Side-chain replacements in a minibinder against a Bacteroides DUF3823 protein

The surface covered by the binder consisted of a loop rich in acidic and aromatic residues, a second loop, and neighboring strands bearing hydrophobic side chains. It belonged to a DUF3823 domain-containing protein from Bacteroides. All structures, and the effect of every replacement, were inferred from computed predictions rather than measured.

Target sequence: MKNRLSLIIVCCLLMLSGCSYDNYDEPTSVLSGRVVYNGQALPVKTDGTGFILWQDGYANKSGITLNIAYDGTFSATLFDGEYKLTRRTGGPWVDQPADTVYITVRGNTVVDVPVTPYFTIRDASFQYYDGKVKATFKVDKVVESANVSRLTLCLGKSILTDYNKKEANKTLSNPVISFGEEMTLEADLGSLAGEEYVFARVGVRAAQSSNSEFVYSLPVKVMIR

Starting binder, 63 residues: DVVLPAPYARFLTRDEWREFQRYVERRLERARRRNPLTAQQEQNYVQQLFNAFYRRLQRRRAQ

Predicted starting complex, target first:
């Protein structure tokens, strides 16, 4: 008699533990952050070279890809836990394949990931005049051995404008750059001349970027009329 | 409505695959309501769900 009562209690407990299967564990914590150099987010192309997150203890050994947005931000919804972050190679920064960033995700978590870009752009401004957009900017050389393979001014309709998503541009191949000094670059609007505004960016590509990727200024809305 | 990556199927029986599809559909639907997700973010979310699902499944198989 007593063994049957104990069995009934155990069965009820097992049924209770199983009844929430449809509401069982799901990832709800947002890991967000920025790719940074000198404490500043590094603007890049949309979904270019990014990061990989790794976790131990799963049969699936593929990492979780973190794509980086145009403004240097990234995010993913994850389970709480311990993660290892590695940088993919070939981007607009020095390859760091052996460097690992360790991240504890507990609730919504923010992390900045430092990189060493080959070049940076600062003090970018844009002016519409006479059917053109003129960019004024400075390029800094961060990696002494790096070579500029391209310098570009990209114009487009979208805030996501970059070298791969542009309607107009001016691009110089293997230019001579006076680093740290004010430079200008101009692009004709072409078909964009009829728009109310455009988005403009300047980008610099190192020869050392095996994925042929630029670092950019942030997109700026330039009023045409 | 969710199209699951074929590589996950090789770890699962037909019945387990159907169970995984239901598990993903419910949870991905909730995630989309909480926040808009890019295609890559959805793929990452599904990968997280598979890892958790399969780990639990392996424990069941060992019993």
């Amino acid at each position: 008699m007593k063994n049957r009562l104990s069995l009934i209690i155990v069965c009820c407990l097992l049924m209770l533990s199983g009844c929430s299967y449809d509401n069982y564990d799901e990832p709800t914590s947002v890991l967000s952050g920025r790719v940074v150099y000198n404490g500043q987010a590094l603007p890049v192309k949309t979904d270019g070279t990014g990061f990989i997150l790794w976790q131990d203890g799963y049969a699936n050994k593929s990492g979780i890809t973190l794509n980086i947005a145009y403004d240097g931000t990234f995010s993913a919804t994850l389970f709480d836990g311990e993660y290892k972050l590695t940088r993919r190679t070939g981007g607009p920064w020095v390859d760091q394949p052996a460097d690992t960033v360790y991240i504890t995700v507990r609730g919504n978590t923010v992390v900045d990931v430092p990189v060493t870009p080959y070049f940076t752009i600062r003090d970018a401004s844009f002016q519409y005049y006479d059917g053109k957009v003129k960019a004024t900017f400075k390029v800094d050389k961060v990696v002494e051995s790096a070579n500029v393979s391209r310098l570009t001014l990209c114009l487009g309709k979208s805030i996501l404008t970059d070298y791969n998503k542009k309607e107009a541009n001016k691009t110089l191949s293997n230019p001579v750059i006076s680093f740290g000094e004010e430079m200008t670059l101009e692009a004709d609007l072409g078909s964009l001349a009829g728009e109310e505004y455009v988005f403009a960016r300047v980008g610099v590509r190192a020869a050392q970027s095996s994925n042929s990727e630029f670092v950019y200024s942030l997109p700026v809305k330039v009023m045409i009329r | 409505d969710v199209v699951l990556p074929a590589p996950y199927a090789r770890f699962l029986t037909r019945d387990e695959w159907r169970e995984f599809q239901r598990y993903v559909e419910r949870r991905l639907e909730r995630a989309r309501r909480r926040n808009p997700l890019t295609a890559q973010q959805e793929q990452n979310y599904v990968q997280q769900l598979f890892n958790a699902f399969y780990r639990r499944l392996q424990r069941r198989r060992a019993q």

In the starting model, binder helix 2 ran along the target's acidic loop, Y21 to P27, while helix 3 crossed target I64, L78 and F79. Each variant was made from, and compared with, the best design so far, called the reference.

The variant Q48→K ranked lower than the starting design. In helix 3, Q48 had lain against target I64, L78 and F79 and hydrogen-bonded to target Q55, Y83 and the F79 backbone. The variant could not be placed reliably, but burying a charge among hydrophobic side chains was probably costly.

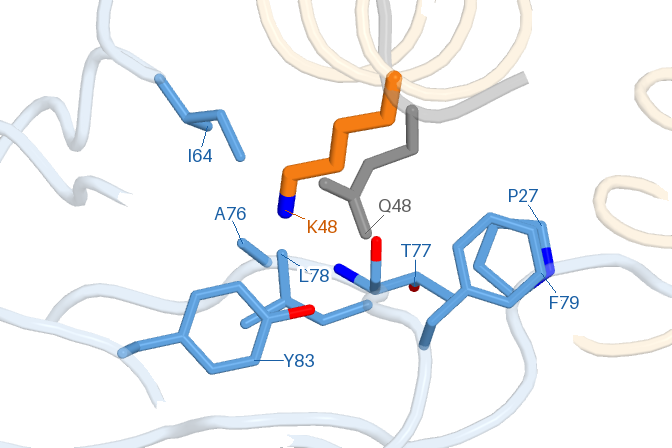
Q48→K laid onto the reference pose near target I64, L78, F79 and Y83, with the old side chain gray, the new one orange and target residues blue. These views use one predicted model apiece and draw its polar contacts as dashes; a bond that most other predictions lack is treated as absent in the text.

Y45→N + F50→N was computed to be unfavorable. Both were helix 3 aromatics: Y45 had contacted target P27 and T77, with a hydrogen bond to the P27 backbone, and F50 had rested on target N60. The smaller, polar asparagines presumably covered less surface, although the new pose was uncertain and their effects could not be separated.

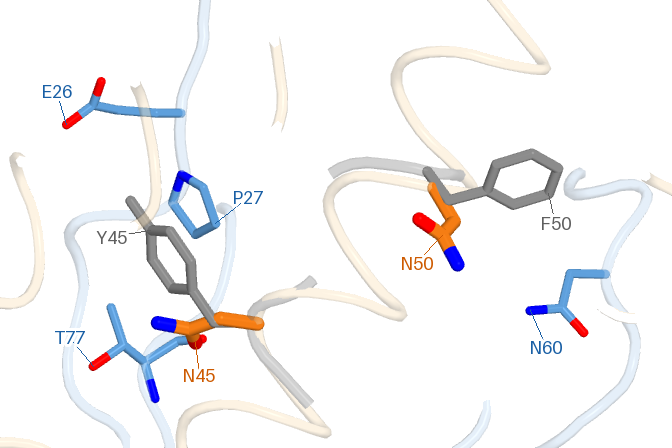
Y45→N + F50→N laid onto the reference pose, with target E26, P27, N60 and T77.

With R34→H, computed binding was essentially unchanged, and the reference was retained. R34, in helix 2, had formed a salt bridge with target E26. The histidine's contacts were unresolved, but the bridge may have been dispensable because binder R30 also paired with that glutamate.

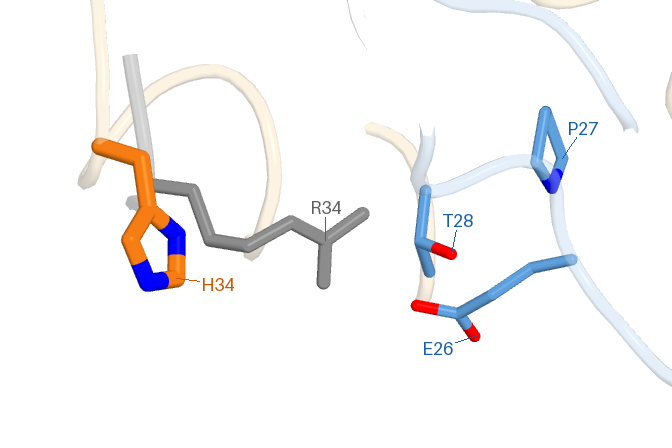
R34→H beside target E26, P27 and T28.

N44→T ranked about level with the reference and was not kept. This helix 3 asparagine had touched target I64 and hydrogen-bonded to the target T65 backbone. Threonine, also small and polar, might have served similarly, though no dependable pose showed this.

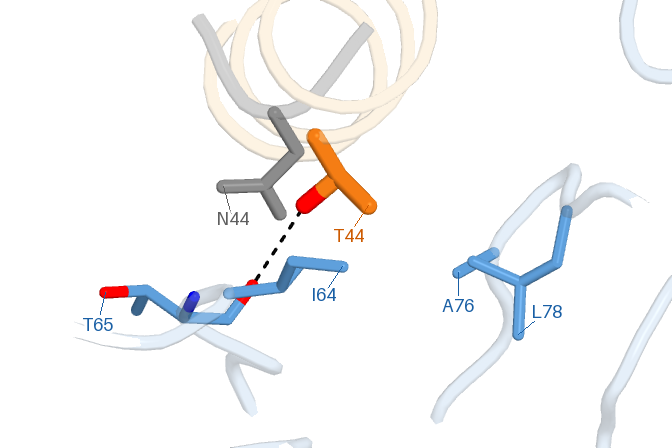
N44→T with target I64, T65, A76 and L78.

Q47→S + R56→L was predicted to weaken binding. On helix 3, Q47 had hydrogen-bonded to the backbone of target S62 and G63, while R56 had lain against target Y21 and Y24 and hydrogen-bonded to the latter. Serine has less reach and a leucine side chain cannot hydrogen-bond, so either could have been responsible. The variant's geometry was too uncertain to tell.

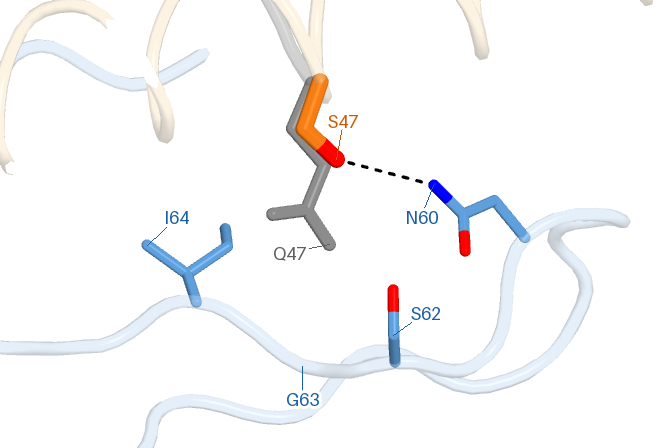
Q47→S near target N60, S62, G63 and I64.

R55→I made little difference to the ranking and was set aside. R55, in helix 3, had leaned on target Y58. Isoleucine could not be located with confidence, but the result suggested that a positive charge was not essential there.

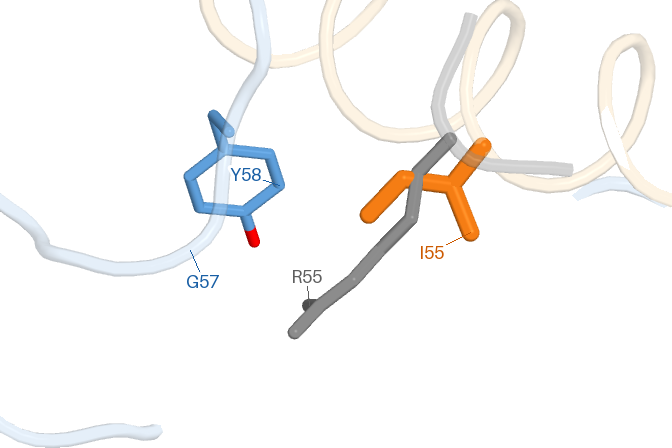
R55→I beside target G57 and Y58.

For R26→M + N44→R, computed binding went down, and no reliable pose emerged. Methionine could not reproduce the salt bridge from helix 2 to target D22, and arginine put a long, charged side chain where N44 had met target I64 and T65. Crowding at binder position 44 would fit its tolerance of threonine, but neither replacement was tested alone.

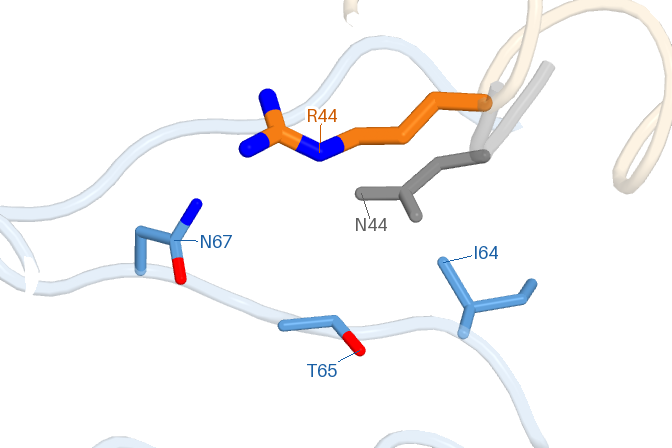
N44→R with target I64, T65 and N67.

A52→D was expected to hurt binding. The helix 3 alanine had sat against target F79. Although the variant's placement was unclear, a carboxylate would plausibly be ill suited to an aromatic face beside an already acidic loop.

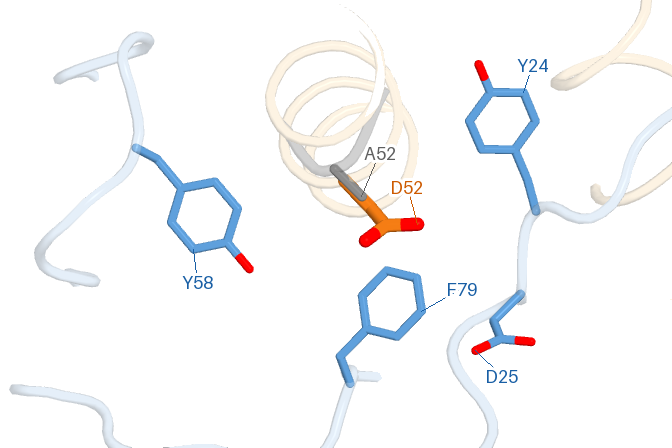
A52→D among target Y24, D25, Y58 and F79.

Q48→L ranked higher than the starting design and became the reference. Leucine gave up the glutamine's hydrogen bonds, kept its contacts with target I64, L78 and F79, and also reached target P27. Together with the lysine result, this suggested a pocket that preferred a nonpolar occupant. Elsewhere, binder Y23, N44 and L49 gained packing against target Y24, T65 and F79, respectively, while binder R26, Q41 and Y45 lost their links to target D22, S75 and T77.

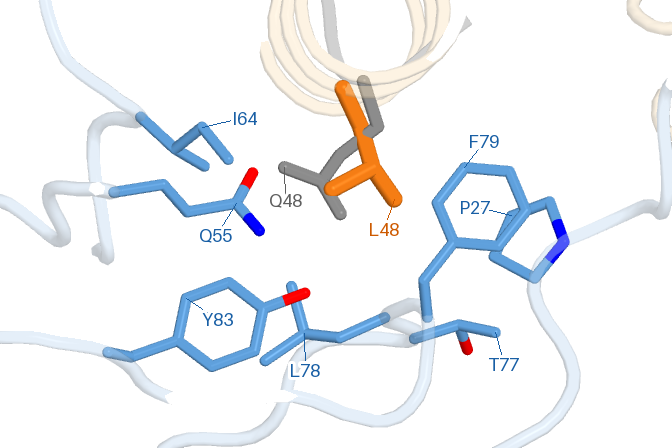
Q48→L among target P27, Q55, I64, L78, F79 and Y83.

Y8→M + A52→Y was predicted to strengthen binding greatly, and both replacements were carried forward with L48. Where alanine had met only target F79, Y52 spanned target Y24, D25 and F79 and hydrogen-bonded to both the side chain and backbone of D25. In helix 1, M8 only grazed target N60, whereas Y8 had made no consistent contact. Binder E19 also gained contact with target Y24, and binder R26 and R27 formed salt bridges with target D22. A ring tipped with a hydroxyl appeared to suit this mixed aromatic and acidic patch, as aspartate had not, but no variant separated the contribution of Y52 from that of M8.

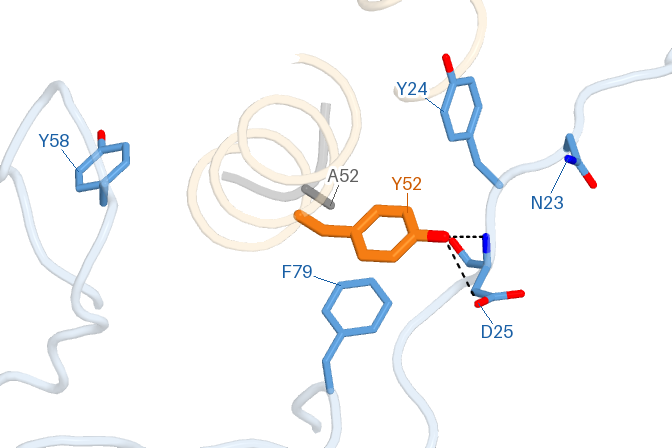
A52→Y with target N23, Y24, D25, Y58 and F79.

E19→D was computed to be roughly neutral, leaving the reference in place. In helix 2, E19 had touched and hydrogen-bonded to target Y24, whereas the shorter aspartate made no lasting contact. A hydrogen bond from binder R55 to the target D56 backbone also disappeared. Neither interaction seemed to contribute much.

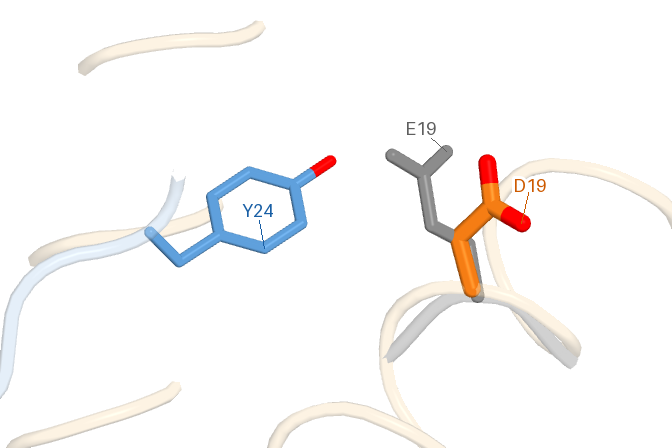
E19→D near target Y24.

E19→R, at the same position, ranked lower. Arginine likewise failed to engage target Y24, but that loss had been tolerated with aspartate. Here binder R27 also lost its salt bridge with target D22, so another positive charge may have disturbed the arginine-rich helix.

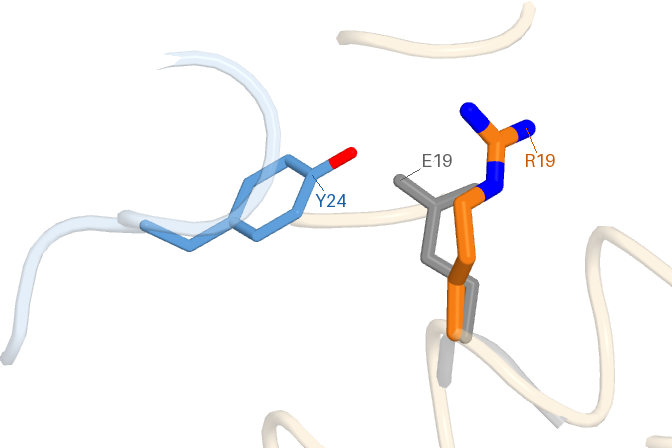
E19→R near target Y24.

With R30→D + Y45→Q, computed binding fell sharply. The salt bridge from R30 in helix 2 to target E26 was lost, and the aspartate, carrying the same charge as that former partner, found no other. Q45 merely brushed target P27, on which the tyrosine had rested, and binder R55 lost its backbone hydrogen bond. Charge repulsion and reduced ring packing were both plausible causes, in unknown proportion.

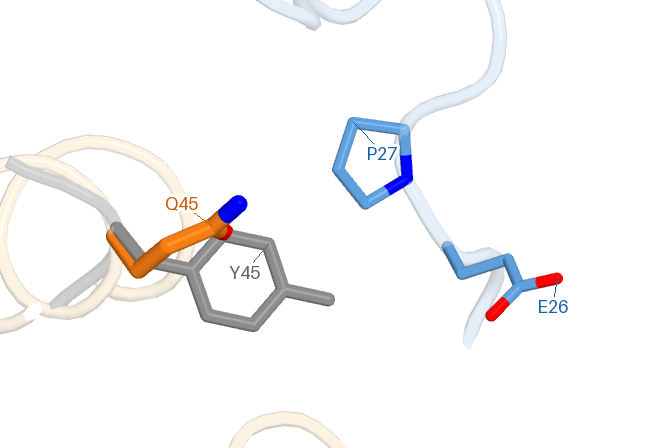
Y45→Q beside target E26 and P27.

Q40→H was computed to be unfavorable. This helix 3 position kept its contact with target T65 and added a hydrogen bond to target N67, while binder L49 reached target P27. However, binder N44 lost its packing against target T65, and binder N51 and R55 lost hydrogen bonds to target Q55 and the D56 backbone. The local gain may have been outweighed by changes further along the helix.

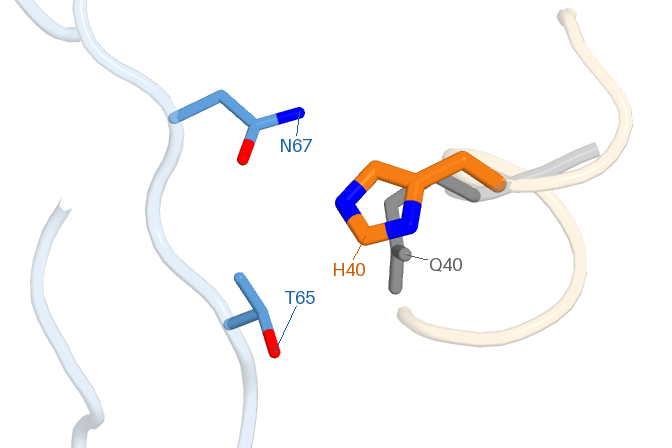
Q40→H with target T65 and N67.

R27→F was expected to help binding and was adopted into the reference. The helix 2 arginine had formed salt bridges with target D22 and E26 and a hydrogen bond to the target Y24 backbone. Phenylalanine instead lay against target E26 and P27, and binder L49 joined it on the proline. Binder R34 lost its salt bridge and R55 its backbone hydrogen bond. Nonpolar cover over the proline was apparently worth more than these polar interactions, perhaps because water competes with salt bridges at a protein surface.

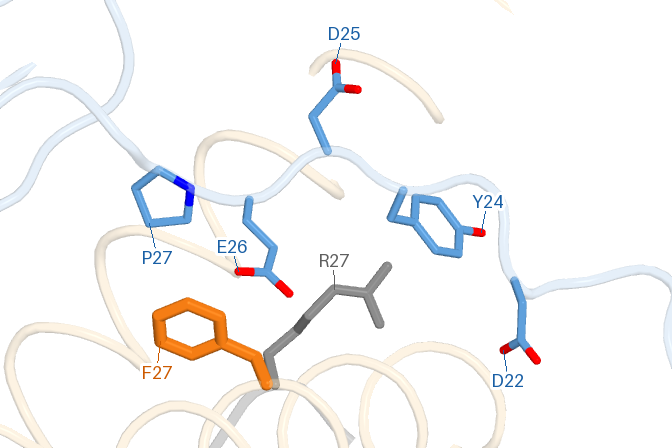
R27→F alongside target D22, Y24, D25, E26 and P27.

A9→R + Y45→F ranked below the reference. Position 9, in helix 1, made no persistent target contact with either side chain. F45 still met target P27 but no longer T77, and binder F27 and L49 both lost contact with the proline, although binder R34 regained its bridge to target E26. The tyrosine hydroxyl may have helped to position this cluster, but an indirect effect of R9 could not be excluded.

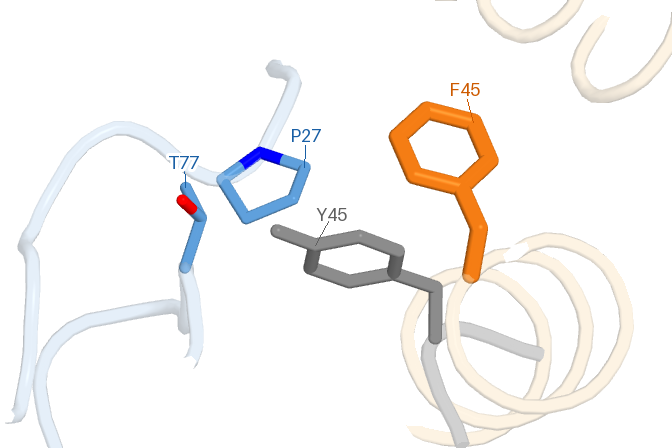
Y45→F with target P27 and T77.

The best design overall carried Y8→M + R27→F + Q48→L + A52→Y. It ranked far higher than the start, and its interface was predicted with confidence.

Final binder: DVVLPAPMARFLTRDEWREFQRYVERFLERARRRNPLTAQQEQNYVQLLFNYFYRRLQRRRAQ

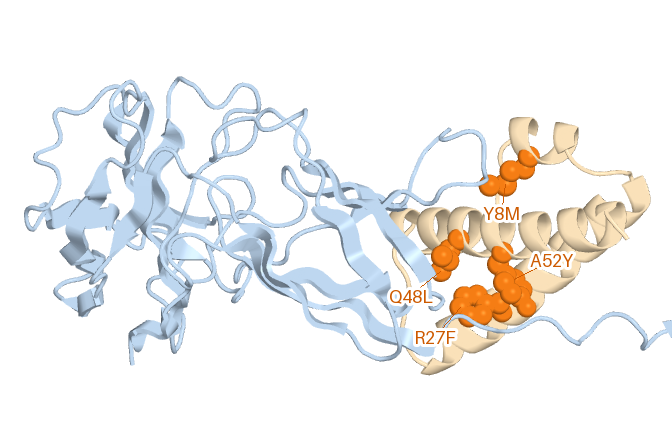
The final complex, with the target pale blue, the binder pale orange and the side chains that differ from the start shown as orange spheres.

Taken together, the predictions favored a nonpolar center with polar contacts around it. On the binder, this meant leucine at 48 in the pocket formed by target P27, I64, L78 and F79, and phenylalanine at 27 covering target P27 together with Y45 and L49. Tyrosine at 52, favored in combination with M8, linked target F79 to Y24 and D25. Around this center, the best design retained arginines at 26 and 30 opposite target D22 and E26, a small polar residue at 44, and Q47 and R56, although the support for those arginines and Q47 came only from paired replacements.

Histidine at binder position 34, threonine at 44, isoleucine at 55 and aspartate at 19 were tolerated. The predictions disfavored charge in the center (lysine at 48 or aspartate at 52), arginine at 19, histidine at 40, and every pair of replacements that removed Y45, most strongly the one that also put an acid at 30.